# Designing a minibinder for a transposase IS200-like protein

Our target is a transposase IS200-like domain-containing protein from Planctomycetota, possibly just one domain of it. The site is mostly helical and rich in arginine, with some hydrophobic and acidic side chains mixed in.

Here is the target: MNDEPLAYFITFTVYGTFLQGDARWWRSRNEGSRPPQPFLEQWHRDRLNHDVVLLDDEQRSVVEAEIQRLCEFRGWELWKANPRSNHVHVVVTATGYNGAKVRDQIKANCTRVIRERWPSFIDRPVWTAGGDWQCVNTEEELEQLIQYAGEAQDRKDRDVG

And here is our starting binder, 77 residues long: MSALVEAFMDYFGIDDIGFFYRHAELADDDDLVDFAREHDVTEDQAIDLFREATGSGRLSPRQRRVIRLFREWLRSR

Predicted structure:
Amino acid sequence: MNDEPLAYFITFTVYGTFLQGDARWWRSRNEGSRPPQPFLEQWHRDRLNHDVVLLDDEQRSVVEAEIQRLCEFRGWELWKANPRSNHVHVVVTATGYNGAKVRDQIKANCTRVIRERWPSFIDRPVWTAGGDWQCVNTEEELEQLIQYAGEAQDRKDRDVG
Amino acid sequence: MSALVEAFMDYFGIDDIGFFYRHAELADDDDLVDFAREHDVTEDQAIDLFREATGSGRLSPRQRRVIRLFREWLRSR
Repeated sequence: MNDEPLAYFITFTVYGTFLQGDARWWRSRNEGSRPPQPFLEQWHRDRLNHDVVLLDDEQRSVVEAEIQRLCEFRGWELWKANPRSNHVHVVVTATGYNGAKVRDQIKANCTRVIRERWPSFIDRPVWTAGGDWQCVNTEEELEQLIQYAGEAQDRKDRDVG
Repeated sequence: MSALVEAFMDYFGIDDIGFFYRHAELADDDDLVDFAREHDVTEDQAIDLFREATGSGRLSPRQRRVIRLFREWLRSR
């Protein structure tokens, strides 16, 4: 059917972290990457049942490798998988699957491989519940999202400089 | 292999029965509850799934917690 999106842009965050932004695929600094309501943010932190544990470099590599494995298993075309310390971006074409199901399967398999290698994650969440998915409907959007999702290289340059 | 096990393996992208047992033990509680909701899994079916995944008649403390969460969802419907 011609109604299938070209891809999904998927985002999910490490448990206890938040990624704020608009519906576009880049974060709006002026609209608050964090809420403009620090009291609400502190209220959420006070209700966390577990510590926030960010991903290290090896964990990010394991997550990236599992996303690739799952996409190969499903016959999905993976354009970009960019796990960072506090969130993951994925750009993927998954014909015949809705975006929420794609997100959920990616998250579930990433949880498994993290827990296999780092047993301290057993009996605590790896990811924030839910996450985001958006349809990508044009080739221009797809190219822009692949660049946006690849900001990890830019981040190393920013950290140095 | 039961239809529910096959649905579980498909849902979680598992191609090897060995991964079924590990994934059932290592999956997040919320993902297991979401699977159960999406497939209209009954409490008895969830118990049977986890027993099959462990190869014993005993449920782990985590599996008992997941079933309790699913029970709470069923009562809130």

Every structure and outcome we discuss comes from computational prediction, and none is measured.

At the start, binder D10 and D28 form salt bridges with target R74 and R115, while binder R22 and R65 pair with target E116 and D123. Binder F12, D15, H23, L26 and D31 supply packing. We compare each design with the best so far, which we call the working design.

## Design 1: D15→Y

D15→Y underperforms in silico. The binder's loop aspartate rests against target F73. An aromatic partner might seem natural there, but with tyrosine the binder has no reliable placement.

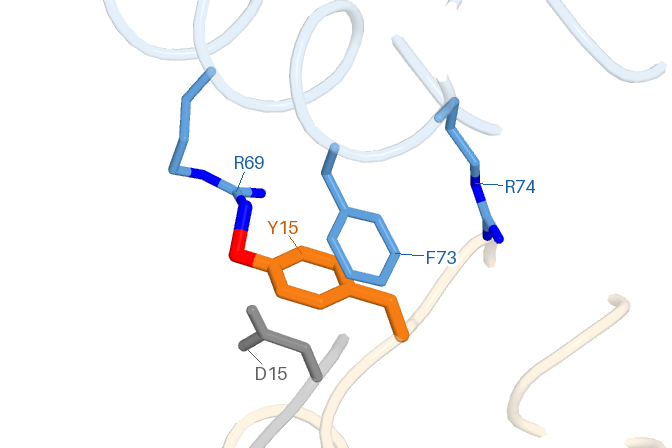
D15→Y near target R69, F73 and R74, with the old side chain gray, the new one orange and target residues blue. These views use one predicted model apiece and draw its polar contacts as dashes; the discussion ignores those that don't recur across predictions.

## Design 2: R22→N

With R22→N, predicted binding is weaker. This arginine in the binder's second helix pairs with target E116. Asparagine, short and neutral, probably cannot replace that salt bridge, and the docking becomes uncertain.

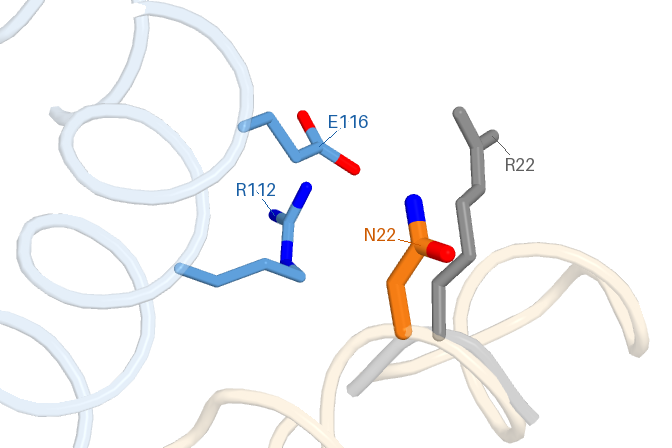
R22→N, laid onto the earlier pose, with target R112 and E116.

## Design 3: Y11→L

Y11→L is predicted to be deleterious. Y11, in the binder's first helix, hydrogen-bonds to target Q105 through backbone. Leucine could in principle preserve that bond, so the contacts don't explain why the complex becomes ill-defined.

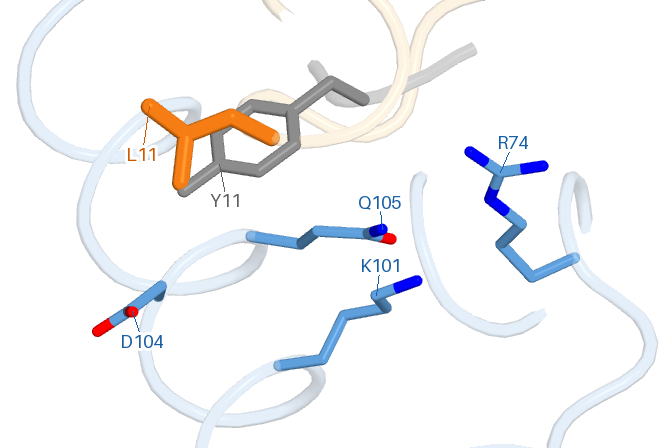
Y11→L beside target R74, K101, D104 and Q105.

## Design 4: L26→V

L26→V comes out behind in the prediction. From the second helix, binder L26 nestles among target R112, R115, E116 and I122. Valine is shorter and less comfortable in a helix, either of which may explain the unsettled pose.

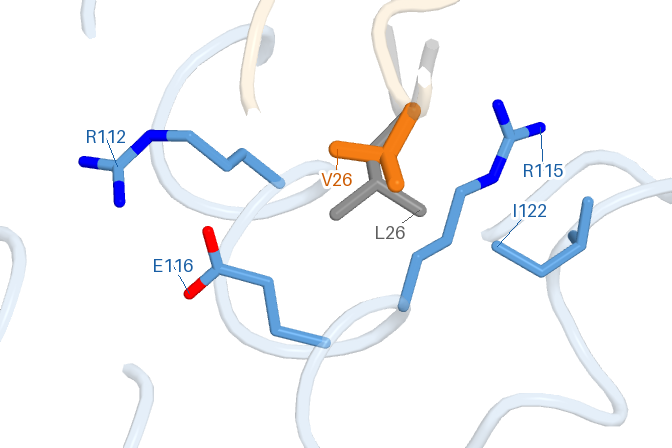
L26→V among target R112, R115, E116 and I122.

## Design 5: L26→A/E38→D

Together, L26→A/E38→D underperform in silico, leaving no dependable pose. Alanine removes most of the leucine's packing surface, while binder E38, in the third helix, only grazes target K101 beforehand. Position 26 is the likelier cause, but we cannot separate the two.

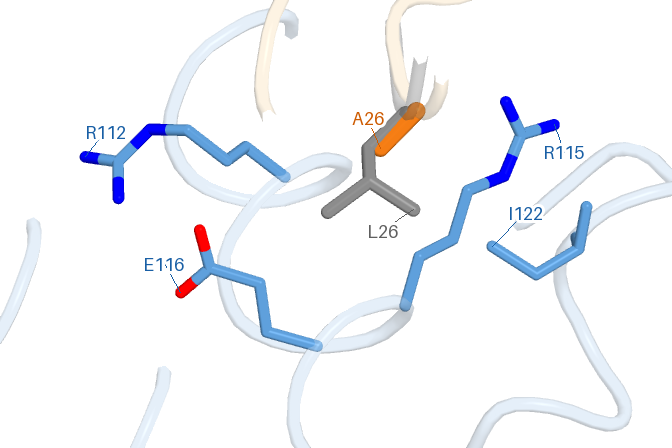
L26→A with target R112, R115, E116 and I122.

## Design 6: F12→V

Predicted binding weakens with F12→V. Binder F12, in the first helix, lies against target A108 and makes a backbone hydrogen bond with target N109. Valine may be too short to reach that small alanine, and the binder's position becomes doubtful.

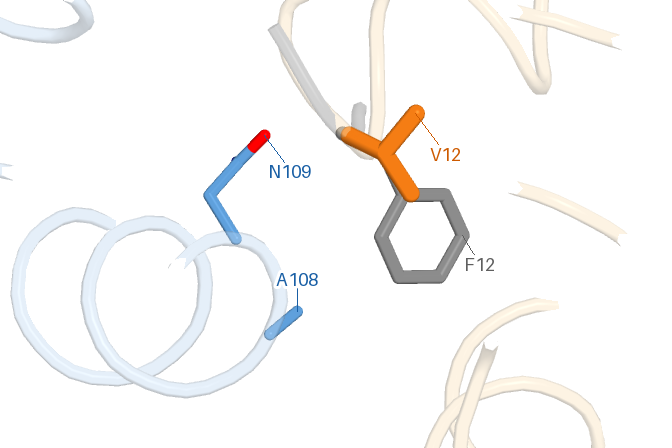
F12→V, overlaid on the earlier pose, with target A108 and N109.

## Design 7: G13→V

G13→V falls behind in the prediction. This binder loop glycine has a backbone hydrogen bond with target R69. Valine yields no convincing complex, perhaps because the loop needs glycine's small size or unusual backbone angles.

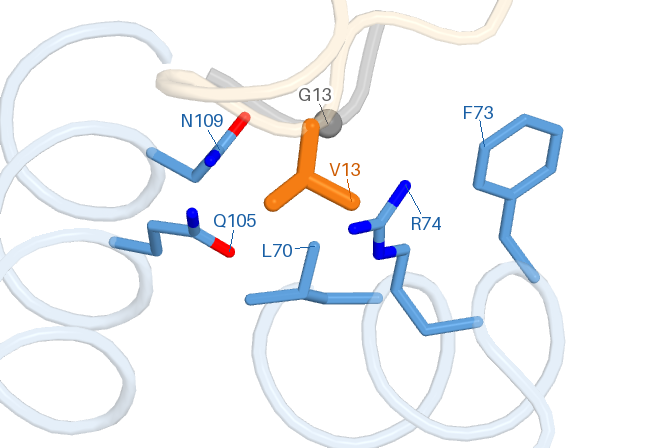
G13→V near target L70, F73, R74, Q105 and N109.

## Design 8: Y11→D

Y11→D gives weaker predicted binding. The pose is too uncertain to tell whether the backbone bond to target Q105 survives. With both leucine and aspartate behind, the tyrosine ring may help support the binder's local shape.

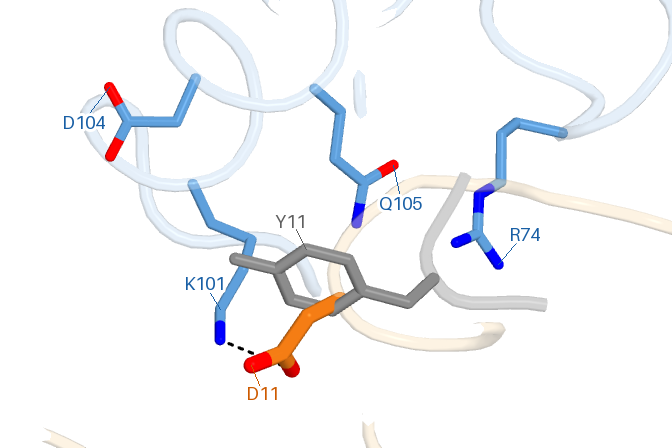
Y11→D beside target R74, K101, D104 and Q105.

## Design 9: F12→L

F12→L underperforms in silico. Leucine is longer than valine and still hydrophobic, yet the binder again lacks a clear placement. The surface around target A108 may prefer a broad, flat ring.

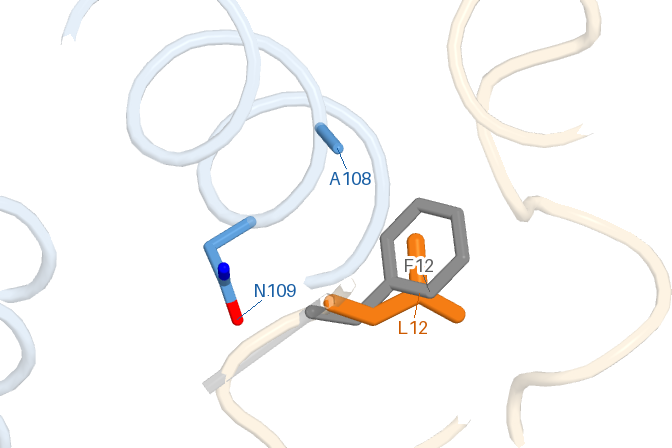
F12→L, laid onto the earlier pose, with target A108 and N109.

## Design 10: E52→R

E52→R is predicted to be neutral, and is not kept. Neither residue makes lasting target contact from the binder's fourth helix, which probably explains the tolerance. Elsewhere, binder D15 gains a salt bridge with target R69, and binder H23 replaces D31 against target A108, without a clear net benefit.

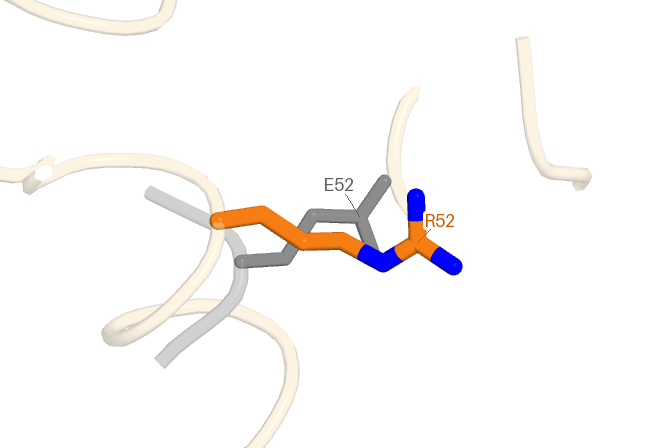
E52→R, with no target residue close enough to draw.

## Design 11: D10→N/D28→M

The pair D10→N/D28→M is predicted to be deleterious. It removes the charges that meet target R74 and R115, from the binder's first helix and a loop respectively, and the docking becomes unreliable. Either loss could be responsible.

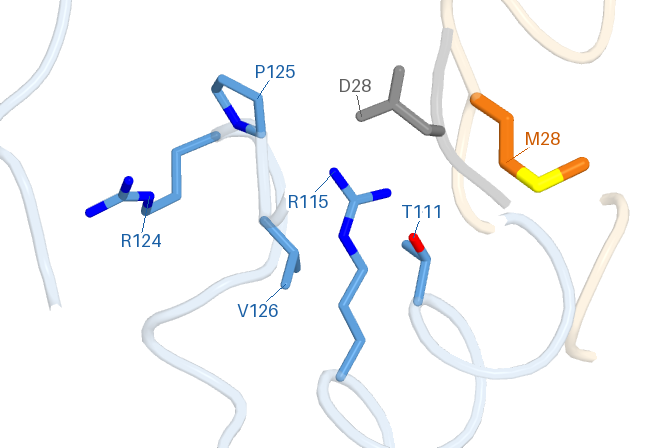
D28→M, overlaid on the earlier pose, near target T111, R115, R124, P125 and V126.

## Design 12: G13→Q

With G13→Q, the design comes out behind in the prediction. Where glycine allows the backbone bond to target R69, glutamine leaves the complex unresolved. This echoes valine, suggesting trouble with having a side chain here at all.

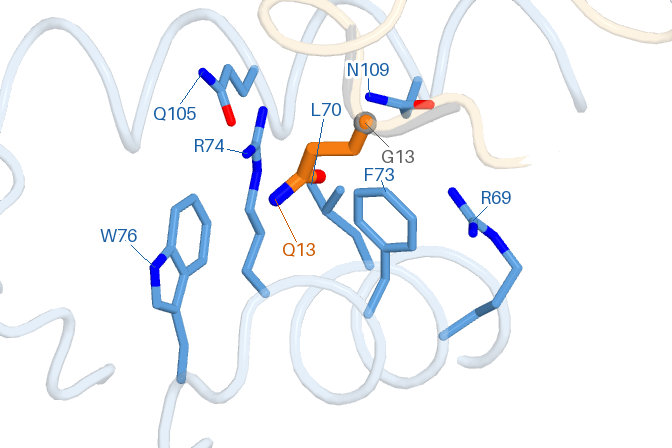
G13→Q, laid onto the earlier pose, with target R69, L70, F73, R74, W76, Q105 and N109.

## Design 13: I14→L

I14→L outperforms the starting sequence in silico and becomes the working design. The binder's loop isoleucine only brushes target F73, whereas leucine also brushes target N109 and R112.

Around it, binder D15 gains a salt bridge with target R69, and binder F19 and H23 settle against target R69 and A108 respectively. A like-charge approach between binder D34 and target D104 disappears. Moving the side chain's branch point may let the neighbors seat better. Of these surrounding changes, only the F19 contact is absent from neutral design 10, making it a plausible contributor.

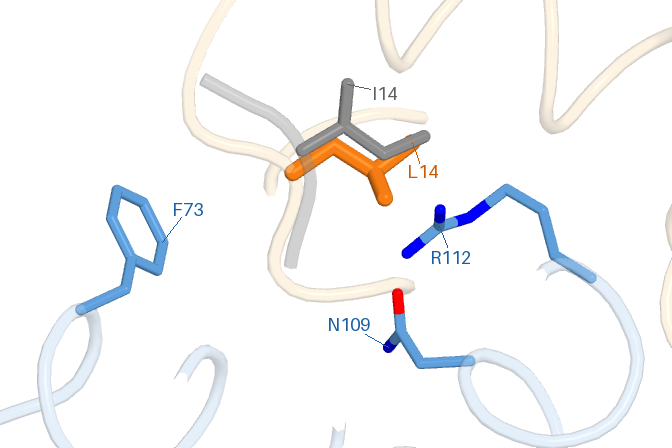
I14→L with target F73, N109 and R112.

## Design 14: D10→S/D15→P

Predicted binding is stronger with D10→S/D15→P, and both mutations join the working design. Serine keeps the backbone hydrogen bond to target R74 but loses the salt bridge. Proline stays against target F73 but gives up the salt bridge to target R69. Lost charge pairs hardly explain a gain. Proline may stiffen the loop helpfully, though this design alone cannot assign credit.

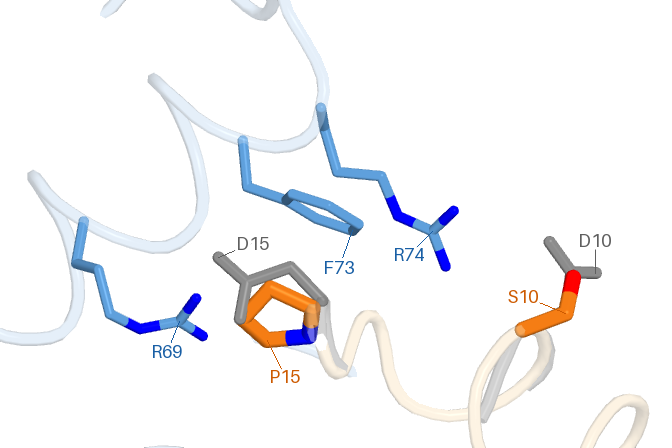
D10→S/D15→P near target R69, F73 and R74.

## Design 15: L26→D

L26→D is predicted to be strongly deleterious, and the binder loses its defined placement. Target R112 and R115 might seem to invite an acid, but leucine probably uses their hydrocarbon stems along with target I122. Aspartate suits that packing poorly and may repel target E116.

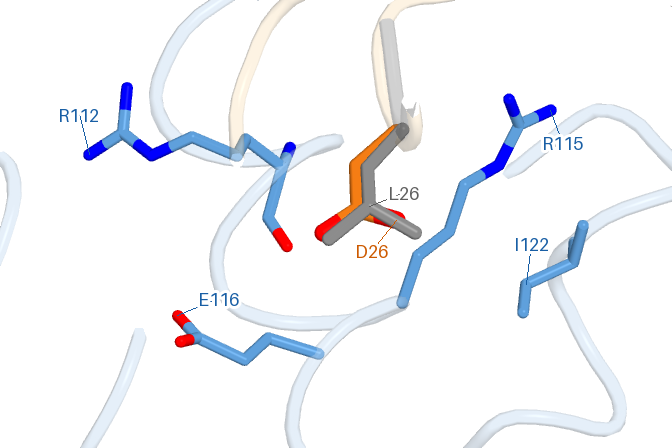
L26→D, overlaid on the earlier pose, among target R112, R115, E116 and I122.

## Design 16: R22→M

R22→M comes out far behind in the prediction, with no trustworthy docking. Methionine offers much of arginine's length but cannot form the salt bridge to target E116. Taken with asparagine, this suggests that the positive charge matters.

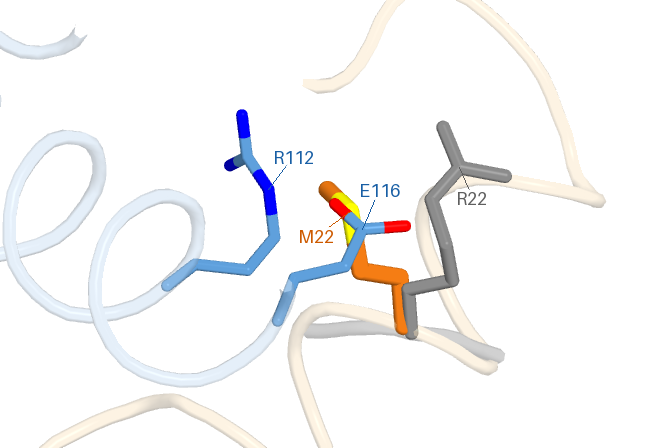
R22→M, laid onto the earlier pose, with target R112 and E116.

## Design 17: S10→D

S10→D outperforms the working design in silico by a wide margin and is carried forward. Restoring aspartate restores the salt bridge to target R74 alongside the backbone bond, the likely source of the gain. This happens even as binder D28 loses its salt bridge to target R115.

We can now untangle design 14. Our sequence differs from design 13 only by D15→P, so proline is predicted to be beneficial, and its benefit appears to mask the cost of serine in that pair.

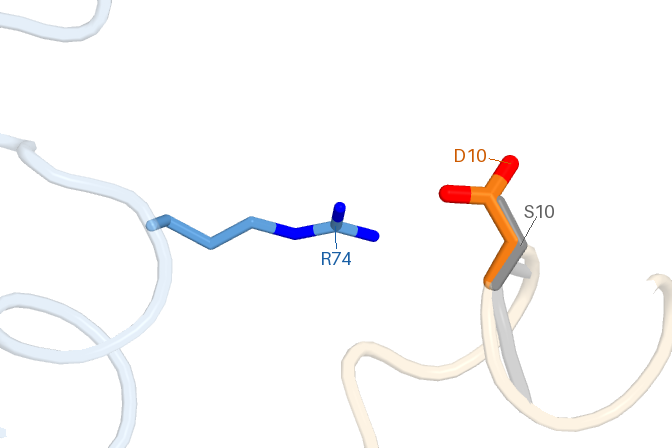
S10→D beside target R74.

## Design 18: G13→E/D28→A

Predicted binding is much weaker with G13→E/D28→A, and no clear pose emerges. In the working design, binder G13 lightly touches target R69, L70, F73, R74, Q105 and N109, while binder D28 only skims target T111 and R115. Crowding by glutamate would fit the other glycine replacements, but neither mutation is tested alone.

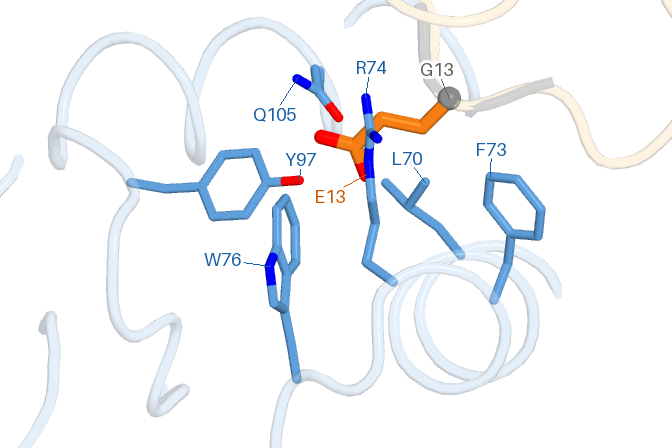
G13→E, overlaid on the earlier pose, near target L70, F73, R74, W76, Y97 and Q105.

## Design 19: P15→L

P15→L underperforms sharply in silico. Both residues lie against target F73, so that contact doesn't explain the difference. Since aspartate also trails proline, and tyrosine trails aspartate in the starting binder, proline's backbone restraint probably matters more than hydrophobic bulk.

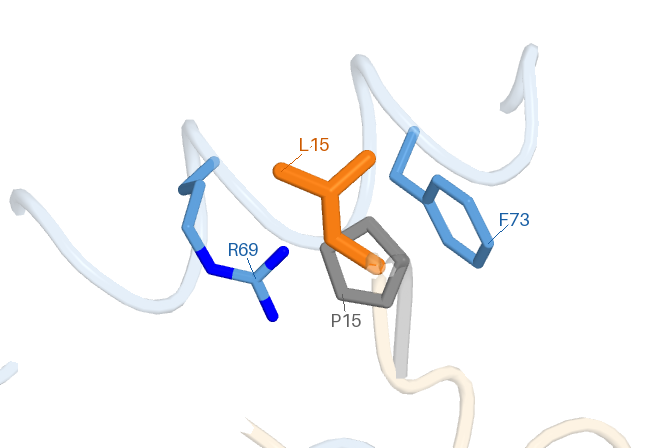
P15→L with target R69 and F73.

## The final design: I14→L/D15→P

The best overall is design 17, which comes out far ahead of the start in the prediction and has a confidently modelled interface. With position 10 back to aspartate, only I14→L/D15→P remain.

Here is its sequence: MSALVEAFMDYFGLPDIGFFYRHAELADDDDLVDFAREHDVTEDQAIDLFREATGSGRLSPRQRRVIRLFREWLRSR

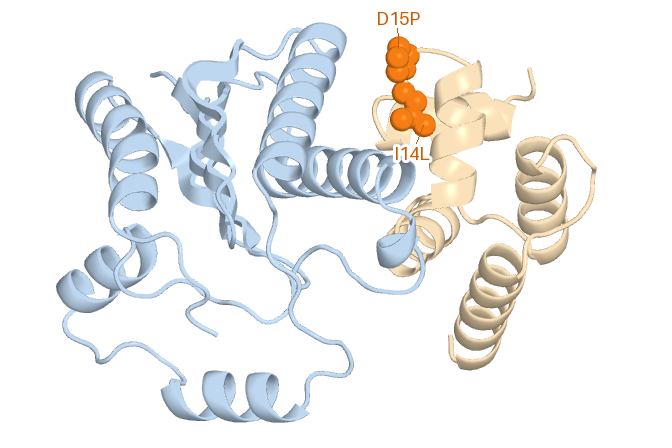
The final complex, with the target pale blue, the binder pale orange and the side chains changed by I14→L/D15→P as orange spheres.

## What this target wants from a binder

Beside target F73, the predictions favor a binder loop of G13, L14 and P15, where shape seems more important than bulk. They favor leucine at binder position 26, tucked among target R112, R115, E116 and I122, and aromatic rings at binder Y11 and F12, the latter covering target A108. They also favor matched charges: binder D10 for target R74, and binder R22 for target E116.

In the final model, binder F19 and H23 add packing around target R112, and binder E38 and R65 pair with target K101 and D123, although no design tests these individually.

The predictions argue against adding a side chain at binder position 13, shortening or charging position 26, replacing the rings at 11, 12 and 15, or neutralizing 10 and 22. Even on this arginine-rich surface, they favor an acid at one position and a hydrocarbon at another, so each side chain has to suit its immediate neighbors.